User: The target is an ArnR1-like winged helix-turn-helix domain-containing protein from unclassified Candidatus Bathyarchaeota.

Target sequence: MREDIPISERVLQTLHNLCATAPDLARRSEELARFLQLDMAEVERILEEYGCEGYVECYTNAEGGKRFYLTGKGIIKVCALFT

Starting antibody Fv: VH: EVQLVQSGAEVKKPGDSLKISCKGSGYTFTDDDIGWVRQKPGKGLEWMGIIDPSFGGTRYSPSSLGQVSISVDKSISTAYLQWSSLKASDTAMYYCARLEKLPNDLGNGRYIAYWGQGTLVTVSS VL: QSVLTQPPSVSAAPGQKVTISCSGSNSKFGSLAVSWYQQLPETAPKLLIYENNKRPSGIPDRFSGSKSGTSATLGITGLQTGDEADYYCGTAVSFSNRPVFGTGTKVTVL

Modelled complex:
């Protein structure tokens, strides 16, 4: 299942599977990179591009580091991929 | 009535620190994001960054990242823009802005519903 | 680096109509909501139009907005001397996009 799915879609599915669907449930780029076994810079690049399309939001907290979560548009996109 | 009241004009020298403020009233401060917009003398409007006042999460424009700090004190409904070391090129009018979510945008797009009156910062030797 | 191009200036006599274009070269402009802001001389900007064509309360209906493809337009009918100002378009802002303002248009009332 994992290698046949485009890498960018696996990133979105991981956010959904981790319930990263609100600002307080946002996931760190480091955590996502470890979970996906991908380079952190690559994960951030993919998520920033999805951000440009309105599928995710990204913020930096006071301690630094980027956090990502799905928008409503992003949830719909992930659900479309499942079916 | 929604109001954003900013701190007064500042005259500073290069290297000085500065923290300017924006106090919101007439709404629940944590309901909407706060943005900062810069306008250099005789120039157009430029985004600096935004902050979610309930959570403290920020996002900066590329030109502002690492140059300024955006923060809030939600107990007094106030947002801040702060420099550790001002440059002459920081001379500008600085506006705070209350952002409202677009009602039909599942991507959480916002627009500036209300503007503060502006804080003029002049940095010269 | 996105740019929203506006004409630098437009002018017309009182009572006439002016239109101000706002053009994006980025392919994503077509999916972004556009707002319009009026900046009267020596004042802060004010919201005129949000979500392409919606007027907030207190904005007279002689201000209108539209968006088609890669271009947005602000229309001002019944031009008044009090409309002499700078006008800026702007894209929707989020925690994941890079919002931009247009280059600005000065409206002169002849």
């Amino acid at each position: 299942m994992r290698e046949d799915i485009p890498i960018s879609e696996r990133v979105l599915q991981t956010l959904h599977n981790l319930c990263a669907t609100a600002p307080d449930l946002a996931r760190r780029s480091e955590e996502l990179a470890r979970f996906l076994q991908l380079d952190m810079a690559e994960v951030e690049r993919i998520l920033e591009e999805y951000g440009c399309e309105g599928y995710v939001e990204c913020y930096t907290n006071a301690e630094g580091g980027k956090r990502f979560y799905l928008t409503g548009k992003g949830i719909i996109k992930v659900c479309a991929l499942f079916t | 009535e929604v109001q954003l009241v900013q701190s007064g004009a500042e005259v500073k020298k290069p290297g000085d620190s500065l923290k300017i403020s924006c106090k919101g009233s007439g709404y629940t401060f944590t309901d909407d994001d706060i943005g900062w917009v810069r306008q250099k003398p005789g120039k157009g409007l430029e985004w600096m960054g935004i902050i979610d006042p309930s959570f403290g999460g920020t996002r900066y424009s590329p030109s502002s990242l690492g140059q300024v700090s955006i923060s809030v004190d939600k107990s007094i409904s106030t947002a801040y823009l702060q420099w550790s070391s001002l440059k002459a090129s920081d001379t500008a009018m600085y506006y705070c802005a209350r952002l409202e979510k677009l009602p039909n945008d599942l991507g959480n797009g916002r627009y500036i519903a209300y503007w503060g009156q502006g804080t003029l910062v002049t940095v010269s030797s | 680096q996105s740019v929203l191009t506006q004409p630098p200036s437009v002018s017309a006599a009182p009572g006439q109509k002016v239109t101000i274009s706002c053009s994006g070269s980025n392919s994503k402009f077509g999916s972004l909501a556009v707002s319009w802001y009026q900046q009267l001389p020596e004042t802060a900007p004010k919201l005129l139009i949000y979500e392409n064509n919606k007027r907030p309360s207190g904005i007279p209906d002689r201000f209108s907005g539209s968006k088609s493809g890669t271009s947005a337009t602000l229309g001002i009918t019944g031009l008044q001397t009090g409309d002499e100002a700078d006008y800026y378009c702007g894209t929707a802002v989020s925690f994941s996009n890079r919002p931009v303002f247009g280059t600005g248009t000065k409206v002169t009332v002849l």

Reply: All structures and binding effects described here come from computation, not measurement.

User: Numbering each chain sequentially, what do heavy-chain (HC) G57E and N108K do?

Reply: They are expected to reduce affinity sharply. In the parent sequence, HC Gly57 grazes target Tyr59 and Thr60, while HC Asn108 hydrogen-bonds to target Glu57. The variant has no reliable pose. Lysine might seem to suit a glutamate, but its effect cannot be separated from replacing the glycine.

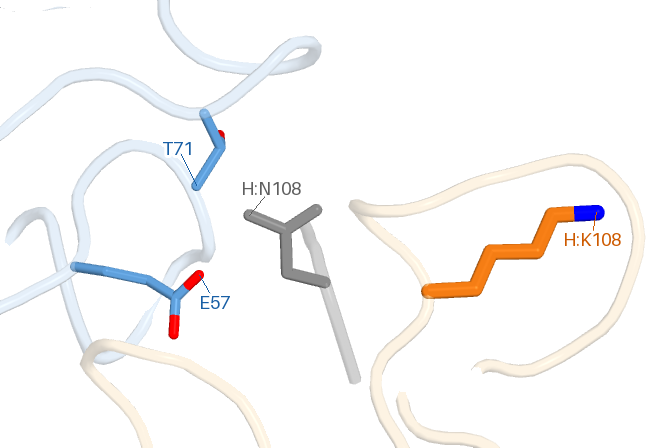
HC N108K overlaid on the parent pose near target Glu57 and Thr71, with the old side chain gray, the new one orange and target residues blue. Here and below, any dashes link polar atoms that lie close in one sampled model; some don't hold up in repeat predictions, and the text doesn't count them.

User: What about light-chain (LC) F95I and S96W?

Reply: Predicted binding is reduced. In CDR-L3, Phe95 lies against target Glu57 and Tyr59, while Ser96 nestles against target Gly51 and Glu57 and hydrogen-bonds to the Val56 backbone. Removing one ring and adding a larger one next door may spoil this fit, though the new placement is uncertain.

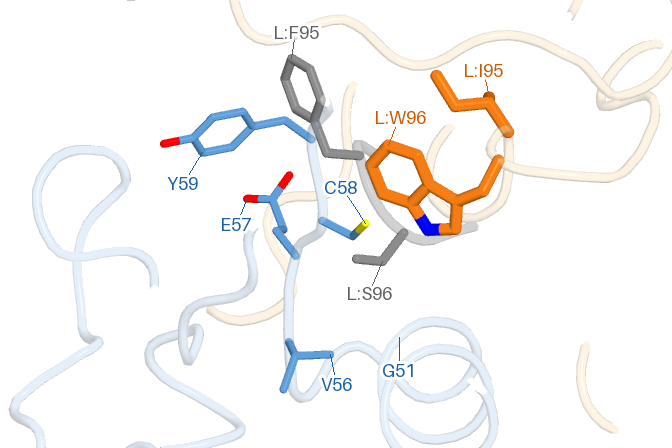
LC F95I and S96W overlaid on the parent pose beside target Gly51 and Val56 to Tyr59.

User: And LC S96F alone?

Reply: This design is much less likely to bind, by the model, and has no trustworthy pose. Phenylalanine cannot make serine's hydrogen bond to the target Val56 backbone, and its ring probably crowds the space beside target Gly51.

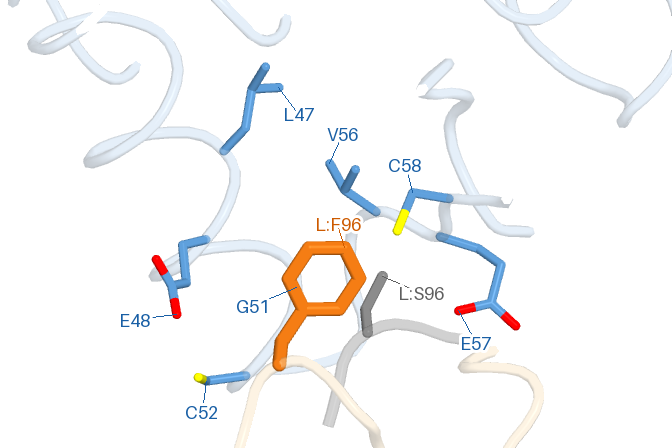
LC S96F among target residues including Glu48, Gly51, Val56 and Glu57.

User: How do HC G56A and LC S96Y fare?

Reply: The pair is computed to be highly unfavorable. HC Gly56 only brushes target Thr60, and the variant's contacts are unresolved. Tyrosine has a hydroxyl like serine, but at the far end of a ring, so bulk at LC 96 is again a suspect. Alanine's share is unknown.

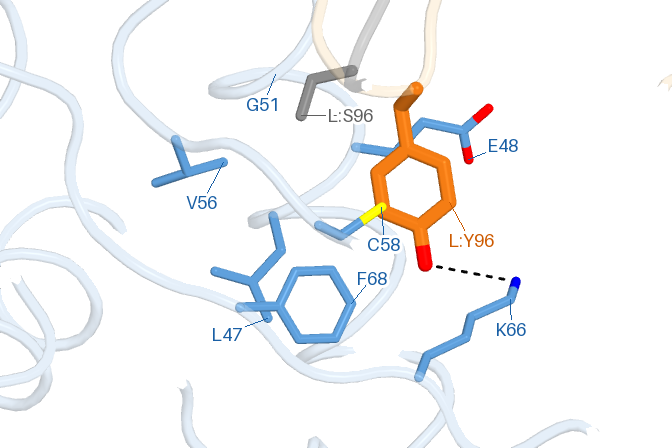
LC S96Y with target residues including Glu48, Gly51, Val56 and Cys58.

User: What happens with LC F95K?

Reply: It is predicted to weaken binding greatly, leaving no dependable pose. Lysine could in principle pair with target Glu57, but a flexible charged chain probably cannot replace the broad surface that LC Phe95 lays against that residue and target Tyr59.

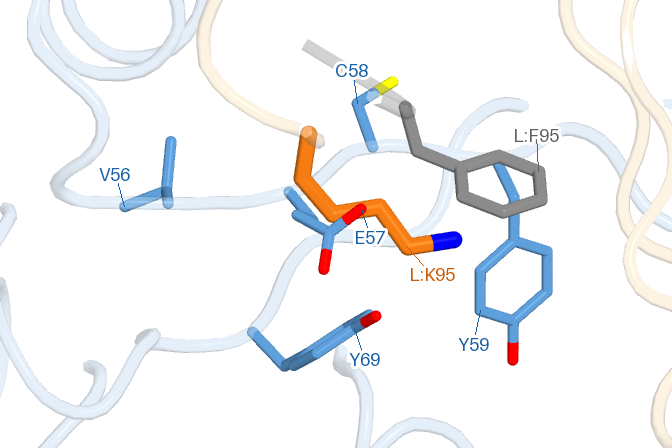
LC F95K overlaid on the parent pose near target Glu57, Tyr59 and Tyr69.

User: What do HC G109R and LC R98P do?

Reply: They are expected to enhance affinity, and both enter the parent sequence. Neither position touches the target consistently, before or after. Elsewhere, three hydrogen bonds appear: HC Arg59 to the target Cys58 backbone, the LC Ser96 backbone to target Glu57, and LC Asn97 to the target Gly51 backbone. HC Asn108 loses its hydrogen bond to target Glu57, and LC Ser96 its packing there. Replacing a glycine and adding a proline may reshape or stiffen the CDR3 loops, but neither can be credited alone.

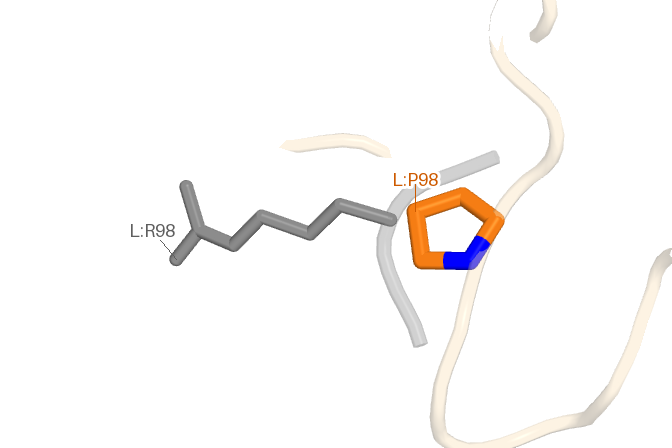
LC R98P, with no target residue close enough to be drawn.

User: And HC F55L?

Reply: Predicted binding is improved, so this is carried forward. HC Phe55, in CDR-H2, rests on target Pro23, Asp24 and Tyr59; leucine keeps the first two. LC Asn97 gains packing on target Cys52, while HC Asn108 loses its packing and HC Arg110 its salt bridge with target Glu57. A smaller hydrophobic group may seat better, but the contacts do not clearly explain the gain.

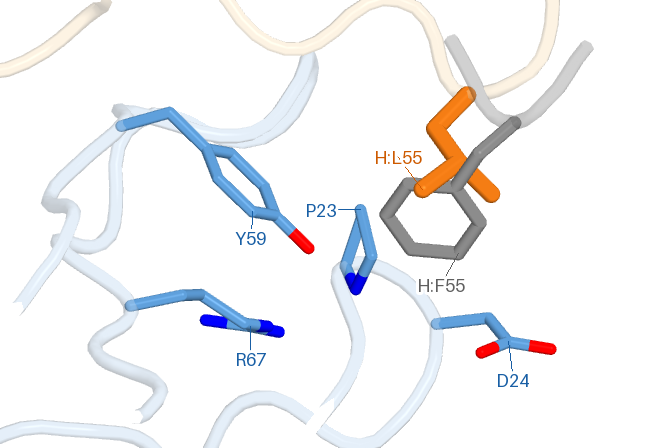
HC F55L beside target Pro23, Asp24, Tyr59 and Arg67.

User: What about HC L55V with G56S?

Reply: Together they are predicted to strengthen binding, and they join the parent sequence. Valine holds target Pro23 and Asp24 and restores contact with Tyr59, suggesting that a compact branched group suits this patch. Serine, like glycine, only skims target Thr60 and Ala62, and now Asn61 too. Their individual contributions are not separated here.

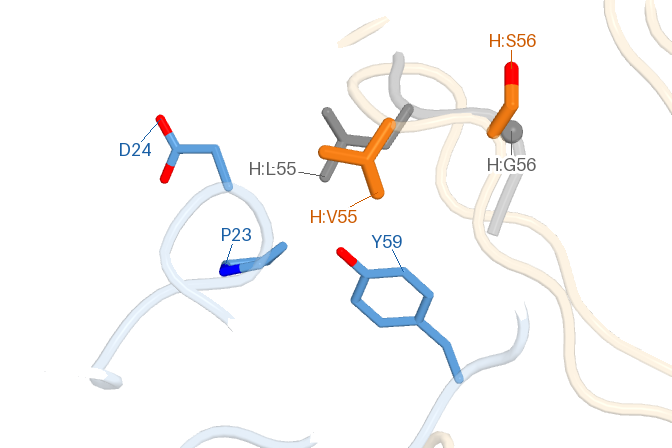
HC L55V and G56S near target Pro23, Asp24 and Tyr59.

User: How do HC N108Q and LC K28W fare?

Reply: The model makes this design far less likely to bind. In the parent sequence, HC Asn108 sits against target Thr71, and LC Lys28 hydrogen-bonds to the target Cys52 backbone. Glutamine lengthens the first, and tryptophan replaces a positive charge near target Glu53 with a bulky ring. With no credible pose, either could be responsible.

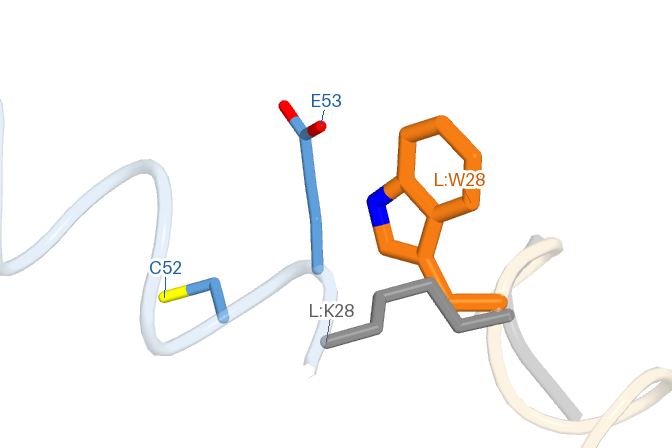
LC K28W overlaid on the parent pose beside target Cys52 and Glu53.

User: And HC S54E with N108G?

Reply: Predicted binding is severely reduced, and the placement is unclear. HC Ser54 has no lasting target contact, but glutamate adds negative charge near an acidic surface. Glycine removes the side chain that meets target Thr71 and may loosen CDR-H3. Both explanations are tentative.

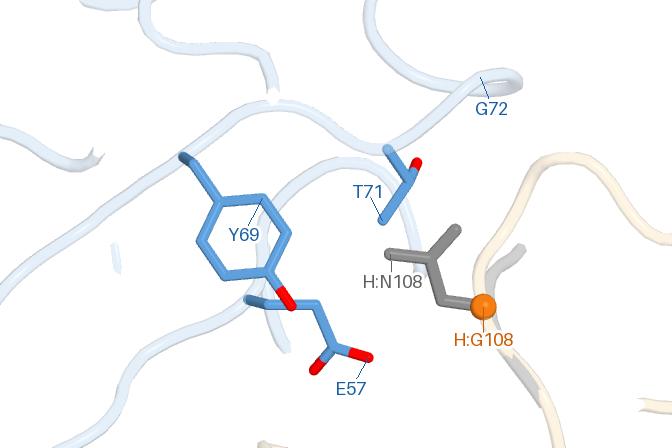
HC N108G overlaid on the parent pose near target Glu57, Tyr69, Thr71 and Gly72.

User: What does LC S96N do?

Reply: On this parent sequence, it is computed to be strongly unfavorable. The serine now hydrogen-bonds to the backbones of target Val56 and Cys58, and through its own backbone to target Glu57. A longer amide may disturb that network here, though no reliable pose shows how.

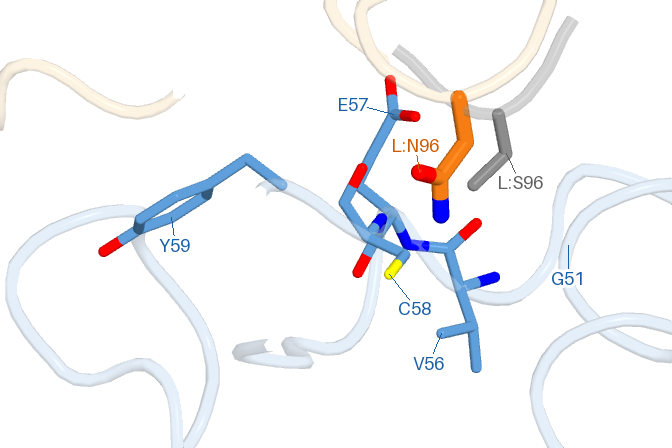
LC S96N overlaid on the parent pose beside target Gly51 and Val56 to Tyr59.

User: What about HC D52H with V55L?

Reply: Predicted binding is essentially unchanged, so the parent sequence stays. Histidine packs against target Pro23, which aspartate hardly reaches, while leucine gives up valine's contact with target Tyr59. The effects may cancel, or both may be small.

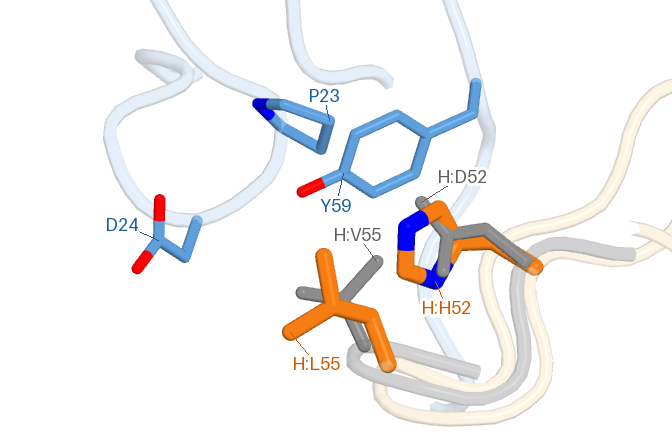
HC D52H and V55L beside target Pro23, Asp24 and Tyr59.

User: And HC D52H with LC S96N?

Reply: This combination is expected to enhance affinity and becomes the parent sequence. HC His52 again meets target Pro23. LC Asn96 gives up serine's hydrogen bonds to target Val56 and Glu57, keeps one to the Cys58 backbone, adds one to Glu48, and packs against Gly51 and Glu57. HC Asn108 regains its hydrogen bond to target Glu57, and HC Arg59 trades its hydrogen bond to target Cys58 for packing. Since S96N alone is predicted to weaken binding, its effect appears to depend on HC 52, for reasons the contacts leave open.

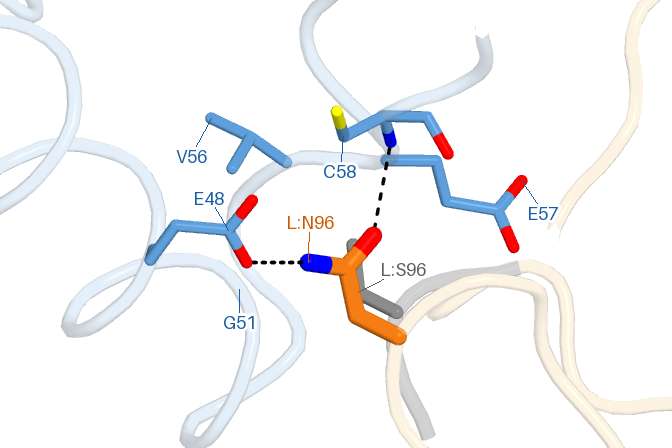
LC S96N with target Glu48, Gly51, Val56, Glu57 and Cys58.

User: What do HC S56R and L106Y do?

Reply: They leave expected affinity about the same and are not kept. Arginine, like serine, only grazes target Thr60 and Asn61. Tyrosine preserves leucine's packing and backbone hydrogen bonds with target Gly72 and Lys73, and also reaches Ile76. That backbone pairing may matter more than extra side-chain surface.

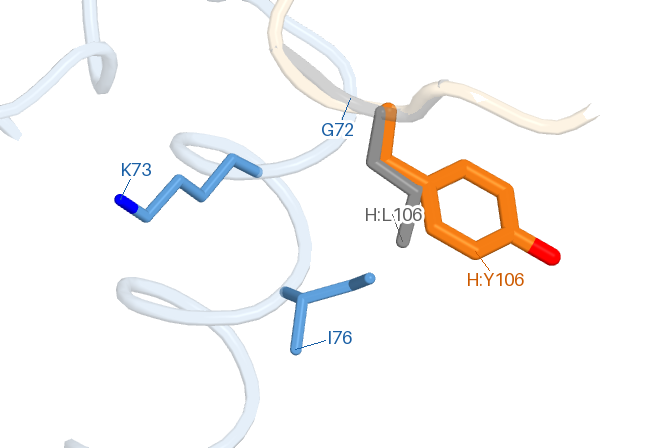
HC L106Y against target Gly72, Lys73 and Ile76.

User: How about HC V55I with S56R?

Reply: The pair is computed to be roughly neutral, and the parent sequence stands. Isoleucine, branched like valine, covers the same target Pro23, Asp24 and Tyr59, while arginine again remains at the fringe of the interface.

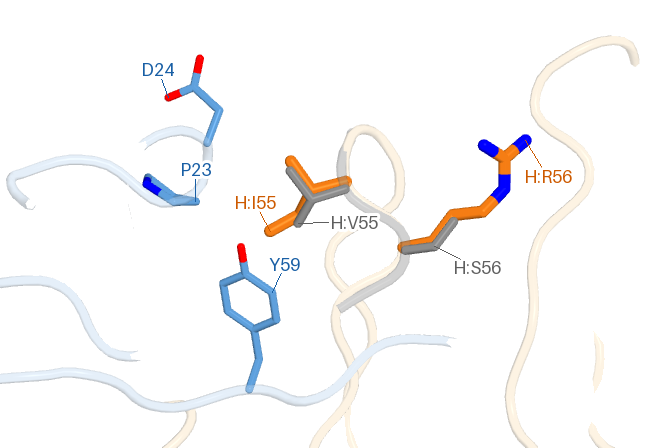
HC V55I and S56R near target Pro23, Asp24 and Tyr59.

User: And HC H52S?

Reply: Predicted binding hardly changes, so histidine stays. Serine loses the contact with target Pro23, while HC Thr58 gains a hydrogen bond to target Thr60. Histidine's packing therefore seems dispensable. Its earlier value may have come from removing the negative charge of HC Asp52, which serine also does.

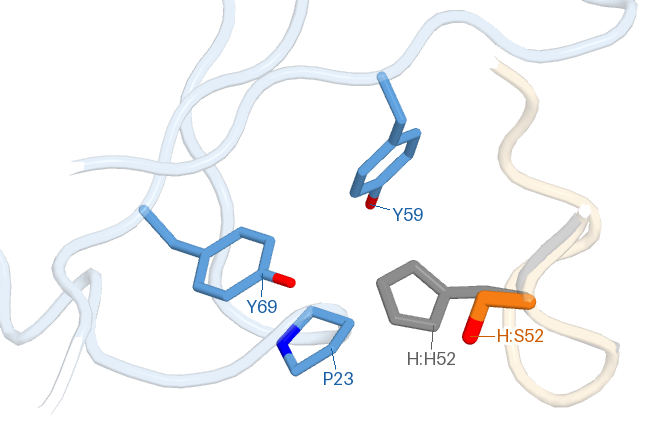
HC H52S near target Pro23, Tyr59 and Tyr69.

User: What happens with HC G57D and R59T?

Reply: They are predicted to weaken binding drastically, with no convincing pose. HC Arg59 forms a salt bridge with target Glu48 and leans on Cys58, and short, neutral threonine cannot supply that charge pair. Aspartate also adds bulk and charge where HC Gly57 passes target Tyr59 to Asn61. Either change could disrupt CDR-H2.

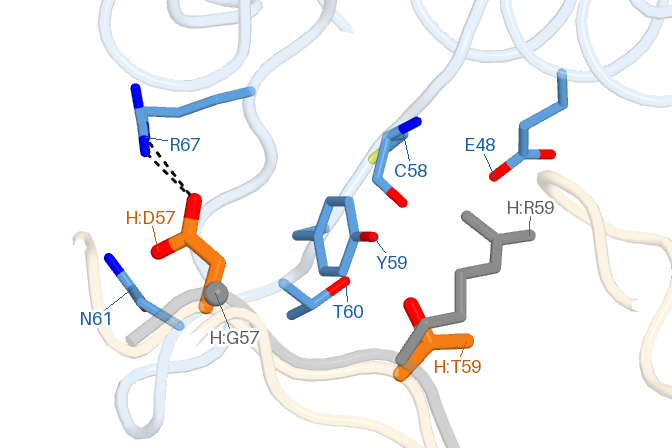
HC G57D and R59T with target residues including Glu48, Cys58, Tyr59 and Thr60.

User: And HC S56G?

Reply: The design is about as likely to bind, by the model, so serine remains. Glycine still brushes target Thr60 and loses only a glancing contact with Asn61. This hints that valine mattered more in the earlier L55V and G56S pair, although the background has since changed.

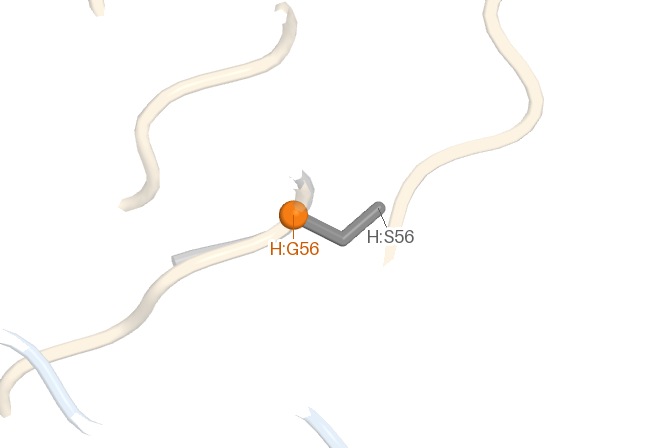
HC S56G, with no target residue near enough to be drawn.

User: Which design is best overall, and what does this target want?

Reply: The best carries HC D52H, F55V, G56S and G109R with LC S96N and R98P. It has a confidently modelled interface and is predicted to bind far better than the start.

Final sequence: VH: EVQLVQSGAEVKKPGDSLKISCKGSGYTFTDDDIGWVRQKPGKGLEWMGIIHPSVSGTRYSPSSLGQVSISVDKSISTAYLQWSSLKASDTAMYYCARLEKLPNDLGNRRYIAYWGQGTLVTVSS VL: QSVLTQPPSVSAAPGQKVTISCSGSNSKFGSLAVSWYQQLPETAPKLLIYENNKRPSGIPDRFSGSKSGTSATLGITGLQTGDEADYYCGTAVSFNNPPVFGTGTKVTVL

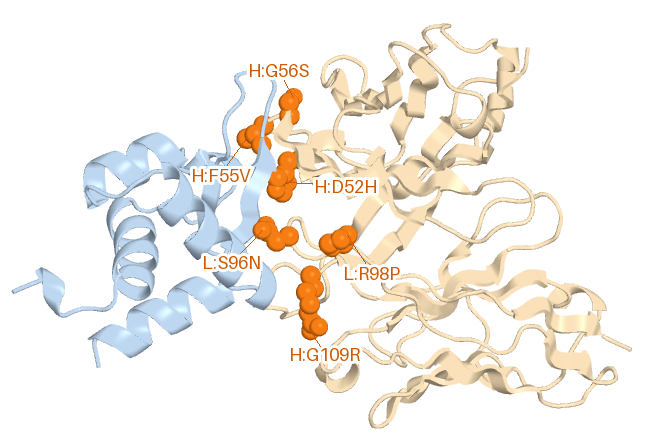
The final complex, with the target pale blue, the antibody pale orange and side chains that differ from the start as orange spheres.

The predictions favor an interface centered on the target strand from Val56 to Thr60, with positive or polar partners for the surrounding glutamates. HC Arg59 pairs with target Glu48, HC Arg110 and Asn108 with target Glu57, and LC Lys28 with target Glu53. Backbone hydrogen bonds tie HC Thr58 to target Thr60, HC Leu106 to target Gly72 and Lys73, and LC Asn97 to target Gly51 and Cys52.

They also favor phenylalanine at LC 95 against target Tyr59, valine or isoleucine at HC 55 over target Pro23, and a small polar residue at LC 96, with asparagine succeeding alongside a neutral residue at HC 52. HC Arg109 and LC Pro98 seem to help indirectly as a pair. HC 56 is permissive, and HC 106 accepts leucine or tyrosine.

The predictions argue against aromatic rings at LC 96 and lysine at LC 95. They also caution against acidic residues at HC 54 or 57 and against replacing HC Arg59, HC Asn108 or LC Lys28, although those substitutions appear only in pairs.